# Substitutions in a minibinder against a Bacillaceae antibiotic biosynthesis monooxygenase

Target sequence, which may be one domain of the antibiotic biosynthesis monooxygenase: MNVYMTTGTFDFLKKIENKYPGEMVMMVNQNGALLLHETAGKTVFSAPRRYEAIEAIGEIPNEGFAIMNNIPVTEEGRPLFEHQMKGKGVVLKNVSGLIALRVLRPLTSNTYIIMSVWENETDYEKWQSSPANFLADHQNTISSGQQKIFESAPYTSEYMITE

Starting minibinder, 77 residues: HRILAAALAGSSKNPVFRILRLYRRLRRLYRDEGISGSEAARELRRFVNALRKKGDEIDQATYELEKYYVKRFKRLD

Backbone model:
Amino acid sequence: MNVYMTTGTFDFLKKIENKYPGEMVMMVNQNGALLLHETAGKTVFSAPRRYEAIEAIGEIPNEGFAIMNNIPVTEEGRPLFEHQMKGKGVVLKNVSGLIALRVLRPLTSNTYIIMSVWENETDYEKWQSSPANFLADHQNTISSGQQKIFESAPYTSEYMITE
Amino acid sequence: HRILAAALAGSSKNPVFRILRLYRRLRRLYRDEGISGSEAARELRRFVNALRKKGDEIDQATYELEKYYVKRFKRLD
Repeated sequence: MNVYMTTGTFDFLKKIENKYPGEMVMMVNQNGALLLHETAGKTVFSAPRRYEAIEAIGEIPNEGFAIMNNIPVTEEGRPLFEHQMKGKGVVLKNVSGLIALRVLRPLTSNTYIIMSVWENETDYEKWQSSPANFLADHQNTISSGQQKIFESAPYTSEYMITE
Repeated sequence: HRILAAALAGSSKNPVFRILRLYRRLRRLYRDEGISGSEAARELRRFVNALRKKGDEIDQATYELEKYYVKRFKRLD
């Protein structure tokens, strides 16, 4: 499954979305808009960010609260990072309010994305603060000799999915 | 007033998230409680106007969303 993304203004991206009804997911925050396209085929974006979904749970809805955890990984760290991410989706299946999960392998950059889609911001905040949040423990994996996995510090972006 | 107050009290400081939550609420009121598309459009405009009165600047994304969803609601009437 290929995943393509492009960023821009809401008005600009809405015109693209309207050309491909039912194929894209519009995501918006205070910095602008993002179109996400899951497809087996080619991208239609002129300057796409390109990913492969190596884990996928649930269907991405047309409304929701979306989190992208951006994780820059060294070339040497990719196999270990992907090994550590195996099976994380199964743990998250029972989390209240979680609608969809994607682990996205970058095809042209060094930054993996773990995307989660929630019914609302409150459900995400409850999980973020809970012991079940495996992303909060990534610092412990660094101290166990995994310091060479990360190219730079991970960062998080928040979006709302809208029609 | 109650719709606008609830949107402001719902209290993400991010105007984009607030207008999207207001849009979802107004869409439900249209479908479930019988408000008109024109009434929904007016509430979206009132929200943006209230933000303008409180601050000097509203980001481009909030204006784009207002214009788009006001138009969408008005087509329902």

The target site combines hydrophobic side chains (Phe10, Val28, Phe65, Met160) with acidic ones (Asp11, Glu63, Glu121, Glu163). Binder helix 2 lies across target Met160 and pairs arginines with nearby glutamates, while helix 4 meets target Phe10, Asp11 and the end of the chain. All structures and binding outcomes here are computed, not measured.

Each design is built on the template, the best sequence so far, and compared with it. Substitutions carry forward only when a design becomes the template.

## 1. Y68F and R72K

With Y68F and R72K, computed binding is essentially unchanged, and the starting design remains the template. Binder Phe68 rests against target Phe10 and Lys14 as the tyrosine does. Binder Lys72 only grazes target Glu163, giving up the arginine's salt bridge and backbone hydrogen bond, which suggests that these are dispensable here.

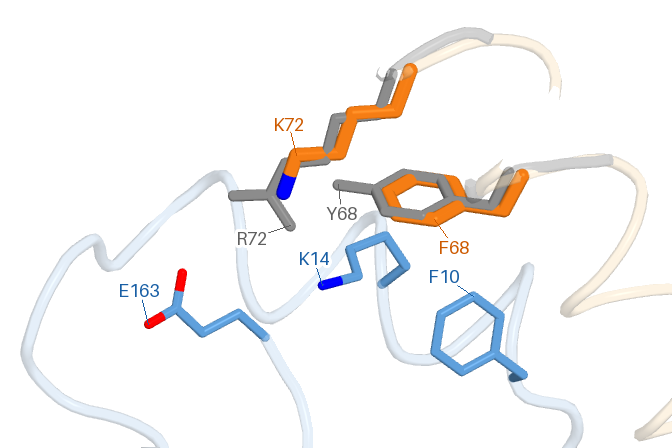
Y68F and R72K with target Phe10, Lys14 and Glu163; old side chains are gray, new ones orange and target residues blue. Dashes in these pictures mark polar contacts in a single prediction; a bond that most other predictions lack is treated as absent in the text.

## 2. R27Y and E64R

The R27Y and E64R design is predicted to bind worse. Binder Tyr27 loses the salt bridge to target Glu63. Binder Arg64 pairs with target Asp11 but gives up the glutamate's packing and backbone hydrogen bonds at target Phe10 and Asp11. The new charge pair apparently cannot cover the combined losses.

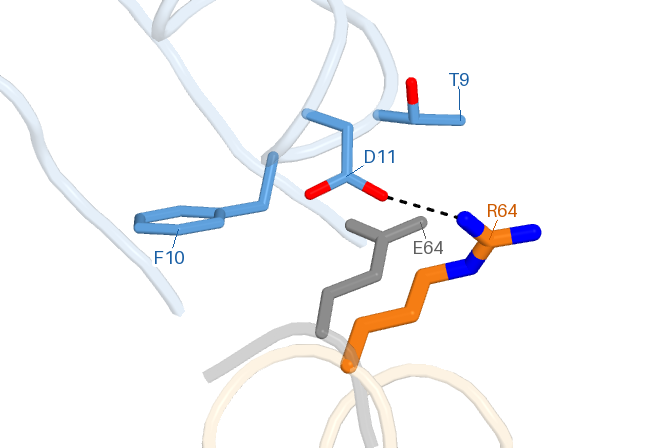
E64R with target Thr9, Phe10 and Asp11.

## 3. S12D and Y69F

S12D and Y69F send computed binding sharply down. Lacking a hydroxyl, binder Phe69 cannot keep the hydrogen bonds to target Thr162 and the Glu163 backbone. Asp12, in a binder loop, brings a like charge near target Glu121. Either change could be responsible.

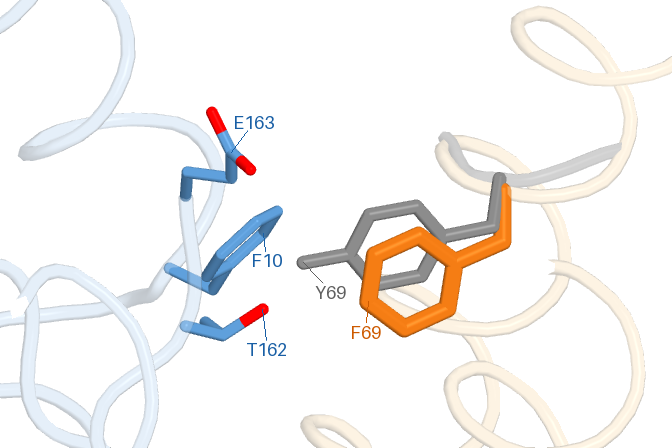
Y69F with target Phe10, Thr162 and Glu163.

## 4. F17I and R25E

After F17I and R25E, the modelled interaction gets much weaker. Binder Phe17 nestles among target Asn29, Phe65, Glu158, Tyr159 and Met160, whereas the smaller isoleucine reaches only Met160. Lost packing is a plausible cause, although binder Glu25, which has no lasting contact, adds negative charge against an acidic site.

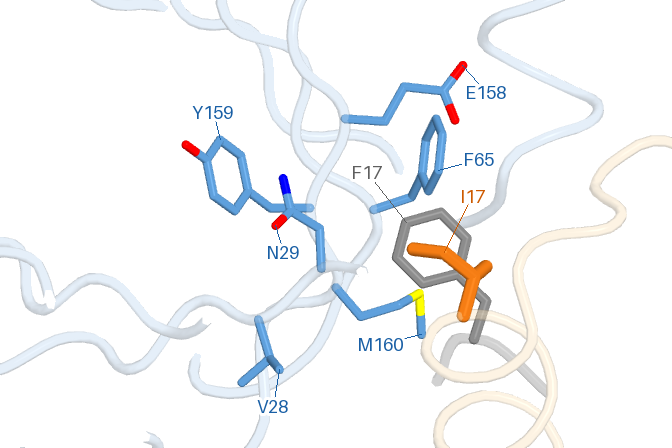
F17I with target Val28, Asn29, Phe65 and Glu158 to Met160.

## 5. F17H and E64K

Combining F17H with E64K makes the design far less likely to bind, by the model. No reliable complex emerges, so the new contacts are unknown. Histidine is smaller and more polar than binder Phe17, and lysine cannot accept hydrogen bonds from the target backbone as binder Glu64 can.

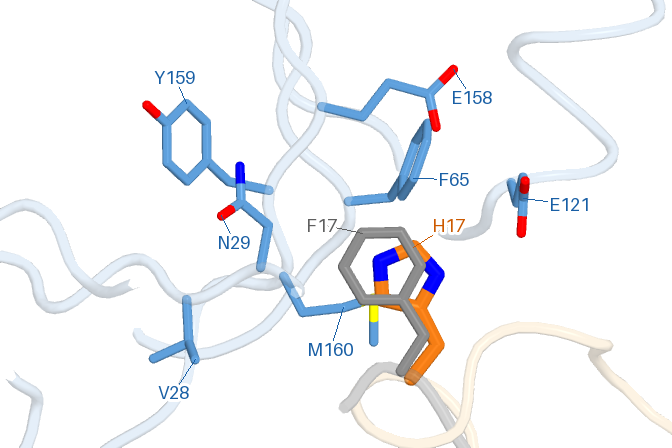
F17H with target residues including Asn29, Phe65 and Met160.

## 6. E64Y and Y69F

Computed binding falls steeply with E64Y and Y69F. The binder's placement becomes uncertain. In the template, both residues hydrogen-bond helix 4 to the target, at Phe10 and Asp11 and at Thr162 and Glu163, so the substitutions may loosen both attachments.

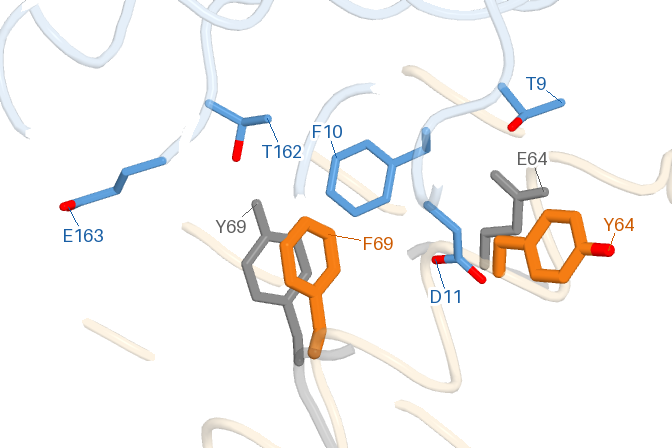
E64Y and Y69F with target Thr9, Phe10, Asp11, Thr162 and Glu163.

## 7. F17I and R72A

Pairing F17I with R72A gives a design predicted to bind much worse. It has no dependable docked arrangement. The substitutions remove the ring beside target Phe65 and the salt bridge to target Glu163. Since design 1 tolerates losing that bridge, the ring is the likelier cause, though it is not tested alone.

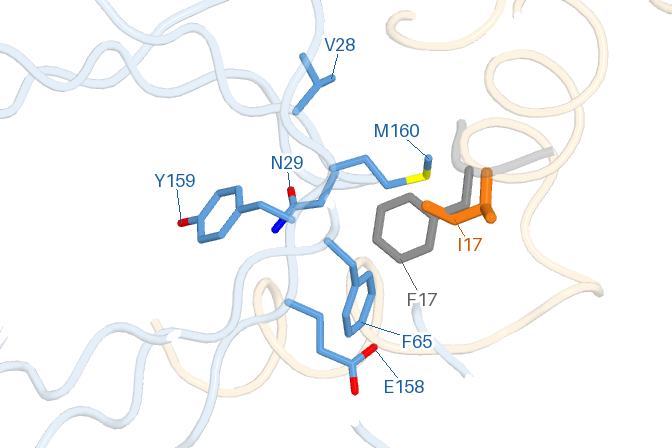
F17I laid onto the template's pose, with target residues including Asn29, Phe65 and Met160.

## 8. F17R and R21K

F17R and R21K greatly weaken the modelled interaction. Binder Arg17 still touches target Phe65 and Met160 and gains a salt bridge to Glu158, but leaves Asn29 and Tyr159. Binder Lys21 keeps the bridge to target Glu121 while losing contact with Met160. Charge pairing seems a poor exchange for this packing.

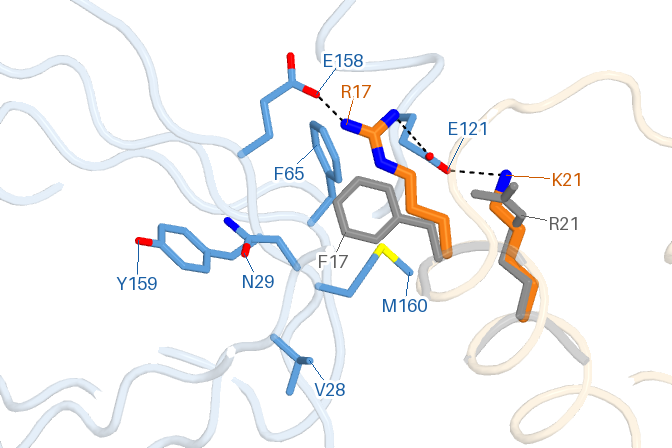
F17R and R21K with target residues including Phe65, Glu121, Glu158 and Met160.

## 9. R27D and E64L

With R27D and E64L, the model finds binding far less likely. It cannot place the binder with confidence. Judging from the template, binder Asp27 would turn attraction to target Glu63 into repulsion, and the side chain of binder Leu64 could not hydrogen-bond to the target backbone.

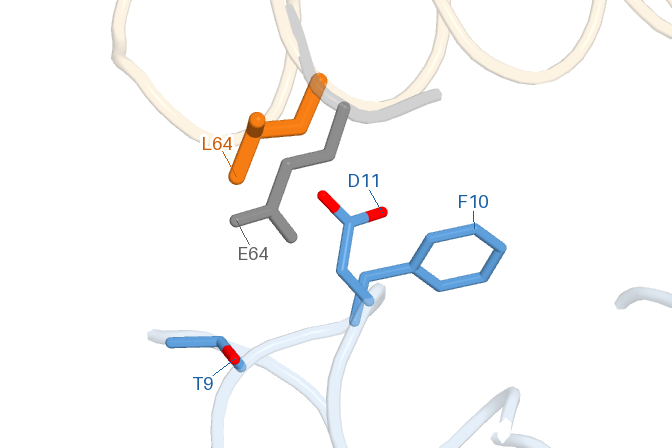
E64L with target Thr9, Phe10 and Asp11.

## 10. D59S and E64Q

The D59S and E64Q design is predicted to bind better and becomes the template. Binder Gln64 retains the packing and backbone hydrogen bonds at target Phe10 and Asp11, without placing a negative charge beside Asp11. Ser59, in a binder loop, brushes target Gln30, where the aspartate has no stable contact. Relief of repulsion is a reasonable explanation, and both substitutions remove an acid.

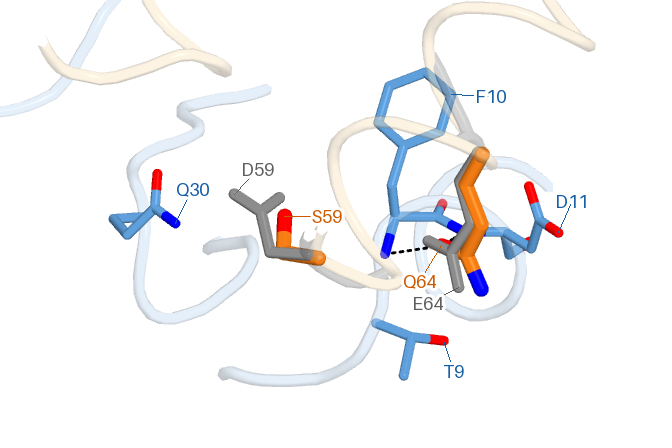
E64Q and D59S with target Thr9, Phe10, Asp11 and Gln30.

## 11. Q64L and L65E

Q64L and L65E lower computed binding by a wide margin. The resulting complex is too uncertain to interpret. Leucine lacks the hydrogen-bonding amide of binder Gln64, and glutamate would put a charge where binder Leu65 meets the ring of target Phe10.

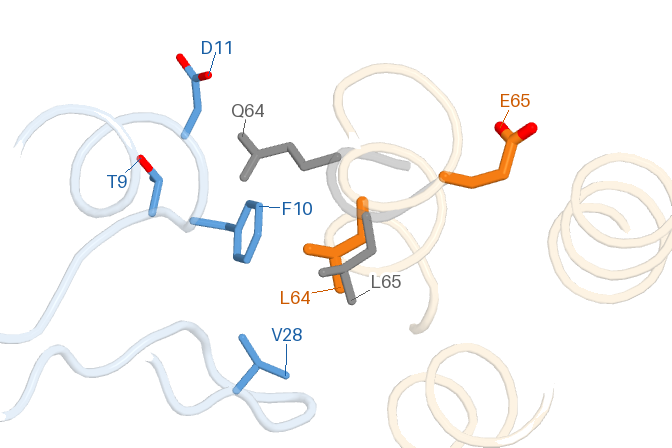
Q64L and L65E with target Thr9, Phe10, Asp11 and Val28.

## 12. V16F and Q64E

V16F and the reversion Q64E leave the modelled interaction much weaker. Binder Phe16 touches target Val28, Asn29 and Gln30, as valine does, so its bulk wins no new partners. Binder Glu64 keeps only the hydrogen bond to the target Phe10 backbone, and binder Leu20 loses target Thr162. The larger ring may shift the binder, but its effect cannot be separated from the restored charge.

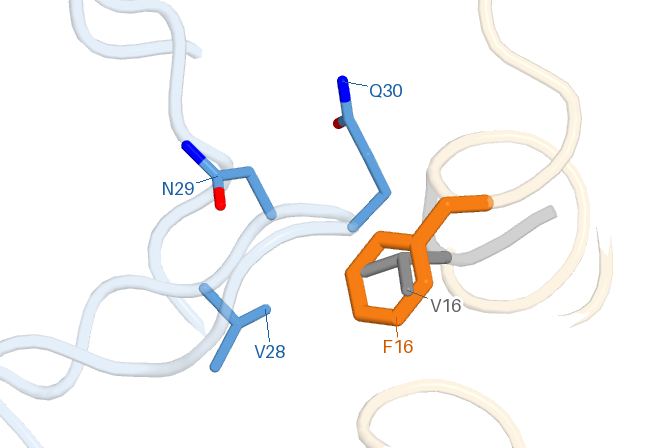
V16F with target Val28, Asn29 and Gln30.

## 13. S11D and R24E

Computed binding goes down with S11D and R24E. Binder Glu24 lies against target Glu63 as the arginine does, but now shares its charge. Binder Asp11, in helix 1, loses the serine's faint contact with target Glu121, and binder Arg21 parts from target Glu121 and Met160. New contacts, including a salt bridge from binder Arg28 to target Glu63, apparently do not compensate.

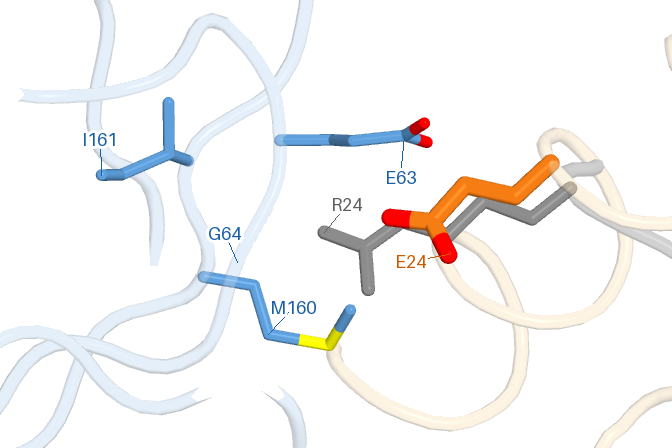
R24E with target Glu63, Gly64, Met160 and Ile161.

## 14. F17Y and Y69M

A design carrying F17Y and Y69M is much less likely to bind, by the model. No trustworthy binding geometry is found. The added hydroxyl of binder Tyr17 may fit poorly near target Phe65 and Met160, while binder Met69 lacks the hydroxyl that bonds to target Thr162.

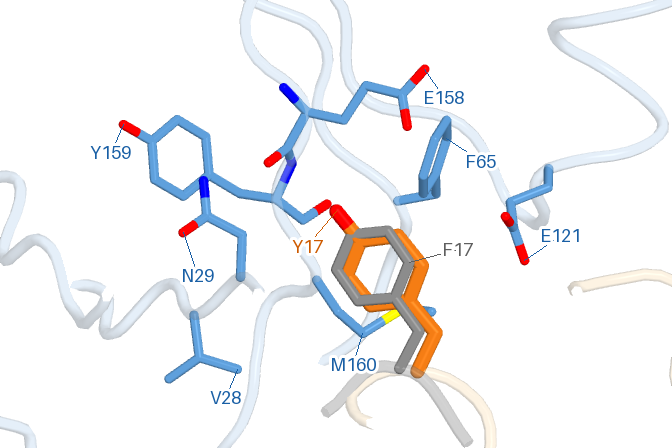
F17Y with target residues including Phe65, Tyr159 and Met160.

## 15. N14M and Q64M

With N14M and Q64M, the binder is predicted to bind far worse. Binder Met14, in a loop, settles against target Gln30, and its neighbours Pro15 and Val16 also gain contacts there. Binder Met64 touches target Thr9 and Asp11 but loses the backbone hydrogen bonds. Added packing seems unable to replace them.

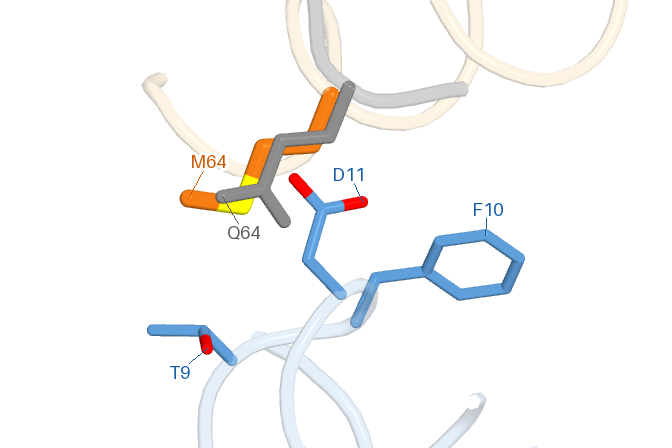
Q64M with target Thr9, Phe10 and Asp11.

## 16. L20V and A61N

L20V and A61N strengthen the modelled interaction, and both join the template. Binder Ala61 scarcely reaches target Asn29, whereas asparagine hydrogen-bonds to the backbone of target Phe10, Asn29 and Gly32 and sits against Gly32. Binder Val20 keeps target Met160 but loses Thr162.

Elsewhere, binder Tyr23 gains target Glu163 and binder Leu65 gains target Val28, while binder Tyr69 and Arg72 release the Glu163 backbone. The new amide plausibly drives the gain, although neither substitution is tested alone.

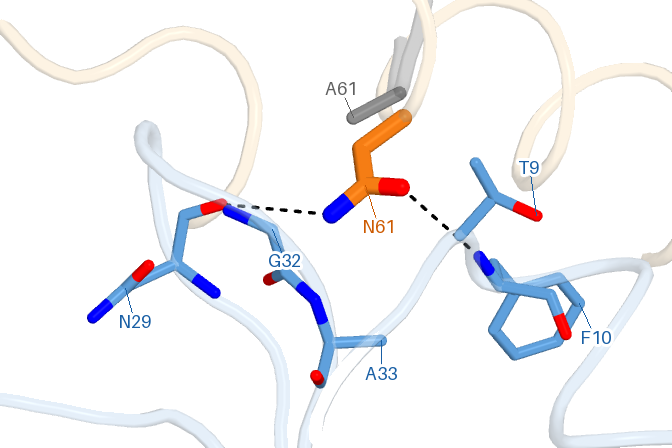
A61N with target Thr9, Phe10, Asn29, Gly32 and Ala33.

## 17. F17H and L65V

Introducing F17H and L65V lowers computed binding. Binder His17 retains target Asn29 and Met160 but loses Phe65, Glu158 and Tyr159. Binder Val65 keeps target Phe10 but no longer reaches Val28. Both smaller side chains appear to fill the interface less completely.

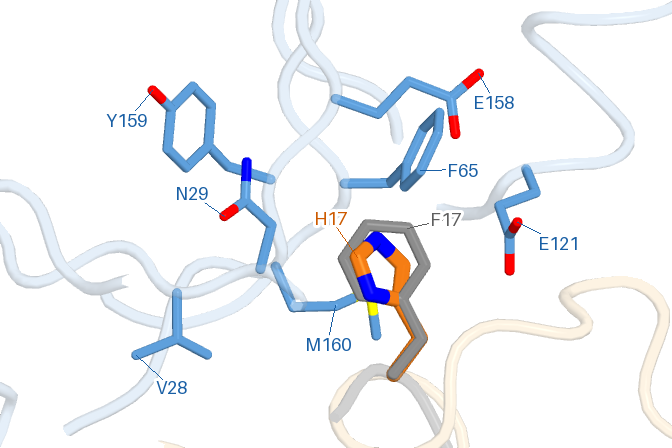
F17H with target residues including Asn29, Phe65, Glu158, Tyr159 and Met160.

## 18. V20Q and N61R

V20Q and N61R make binding far less likely in the model. The binder takes up no well-defined position. Binder Gln20 would bring a polar group against target Met160, and binder Arg61 is probably too long for the space that asparagine occupies beside target Gly32.

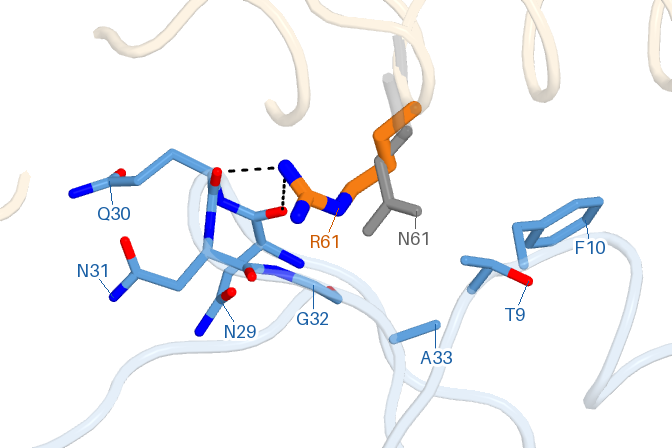
N61R with target Thr9, Phe10 and Asn29 to Ala33.

## The resulting design

Design 16 is the best overall. It carries L20V, D59S, A61N and E64Q, is predicted to bind better than the start, and has a confidently modelled interface.

Final sequence: HRILAAALAGSSKNPVFRIVRLYRRLRRLYRDEGISGSEAARELRRFVNALRKKGDEISQNTYQLEKYYVKRFKRLD

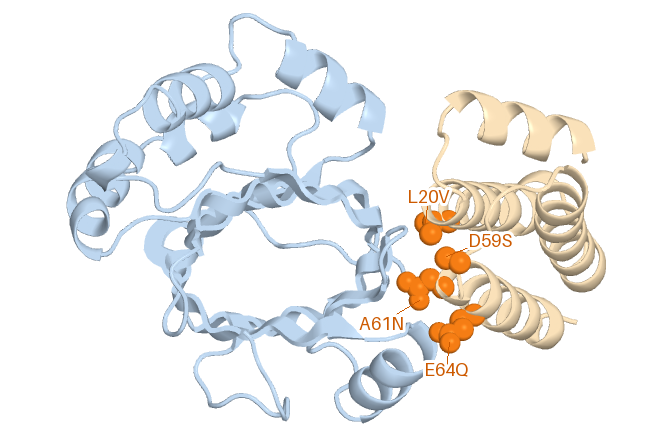
The final complex, with the target pale blue, the binder pale orange and side chains that differ from the start as orange spheres.

## What the predictions favor

Because the substitutions come in pairs, preferences at single positions are inferences. On binder helix 2, the predictions favor phenylalanine at 17, filling the surface around target Phe65 and Met160. Every design with isoleucine, histidine, arginine or tyrosine there has lower computed binding. Modest aliphatic side chains suit binder positions 16 and 20, and arginines at 21, 24 and 27 complement target Glu121, Glu63 and Glu163.

On binder helix 4, they favor neutral amides that hydrogen-bond to the target backbone: asparagine at 61 and glutamine at 64. Binder Leu65 spans target Phe10 and Val28, and binder Tyr69 supplies a hydroxyl for target Thr162. Binder positions 68 and 72 look more forgiving, accepting phenylalanine and lysine in the starting design.

The predictions argue against acids near target Asp11, Glu63 or Glu121, against polar groups on the hydrophobic contacts, and against bulky side chains at binder positions 16 and 61. They also disfavor trading the backbone hydrogen bonds made by binder position 64 for a salt bridge or nonpolar packing.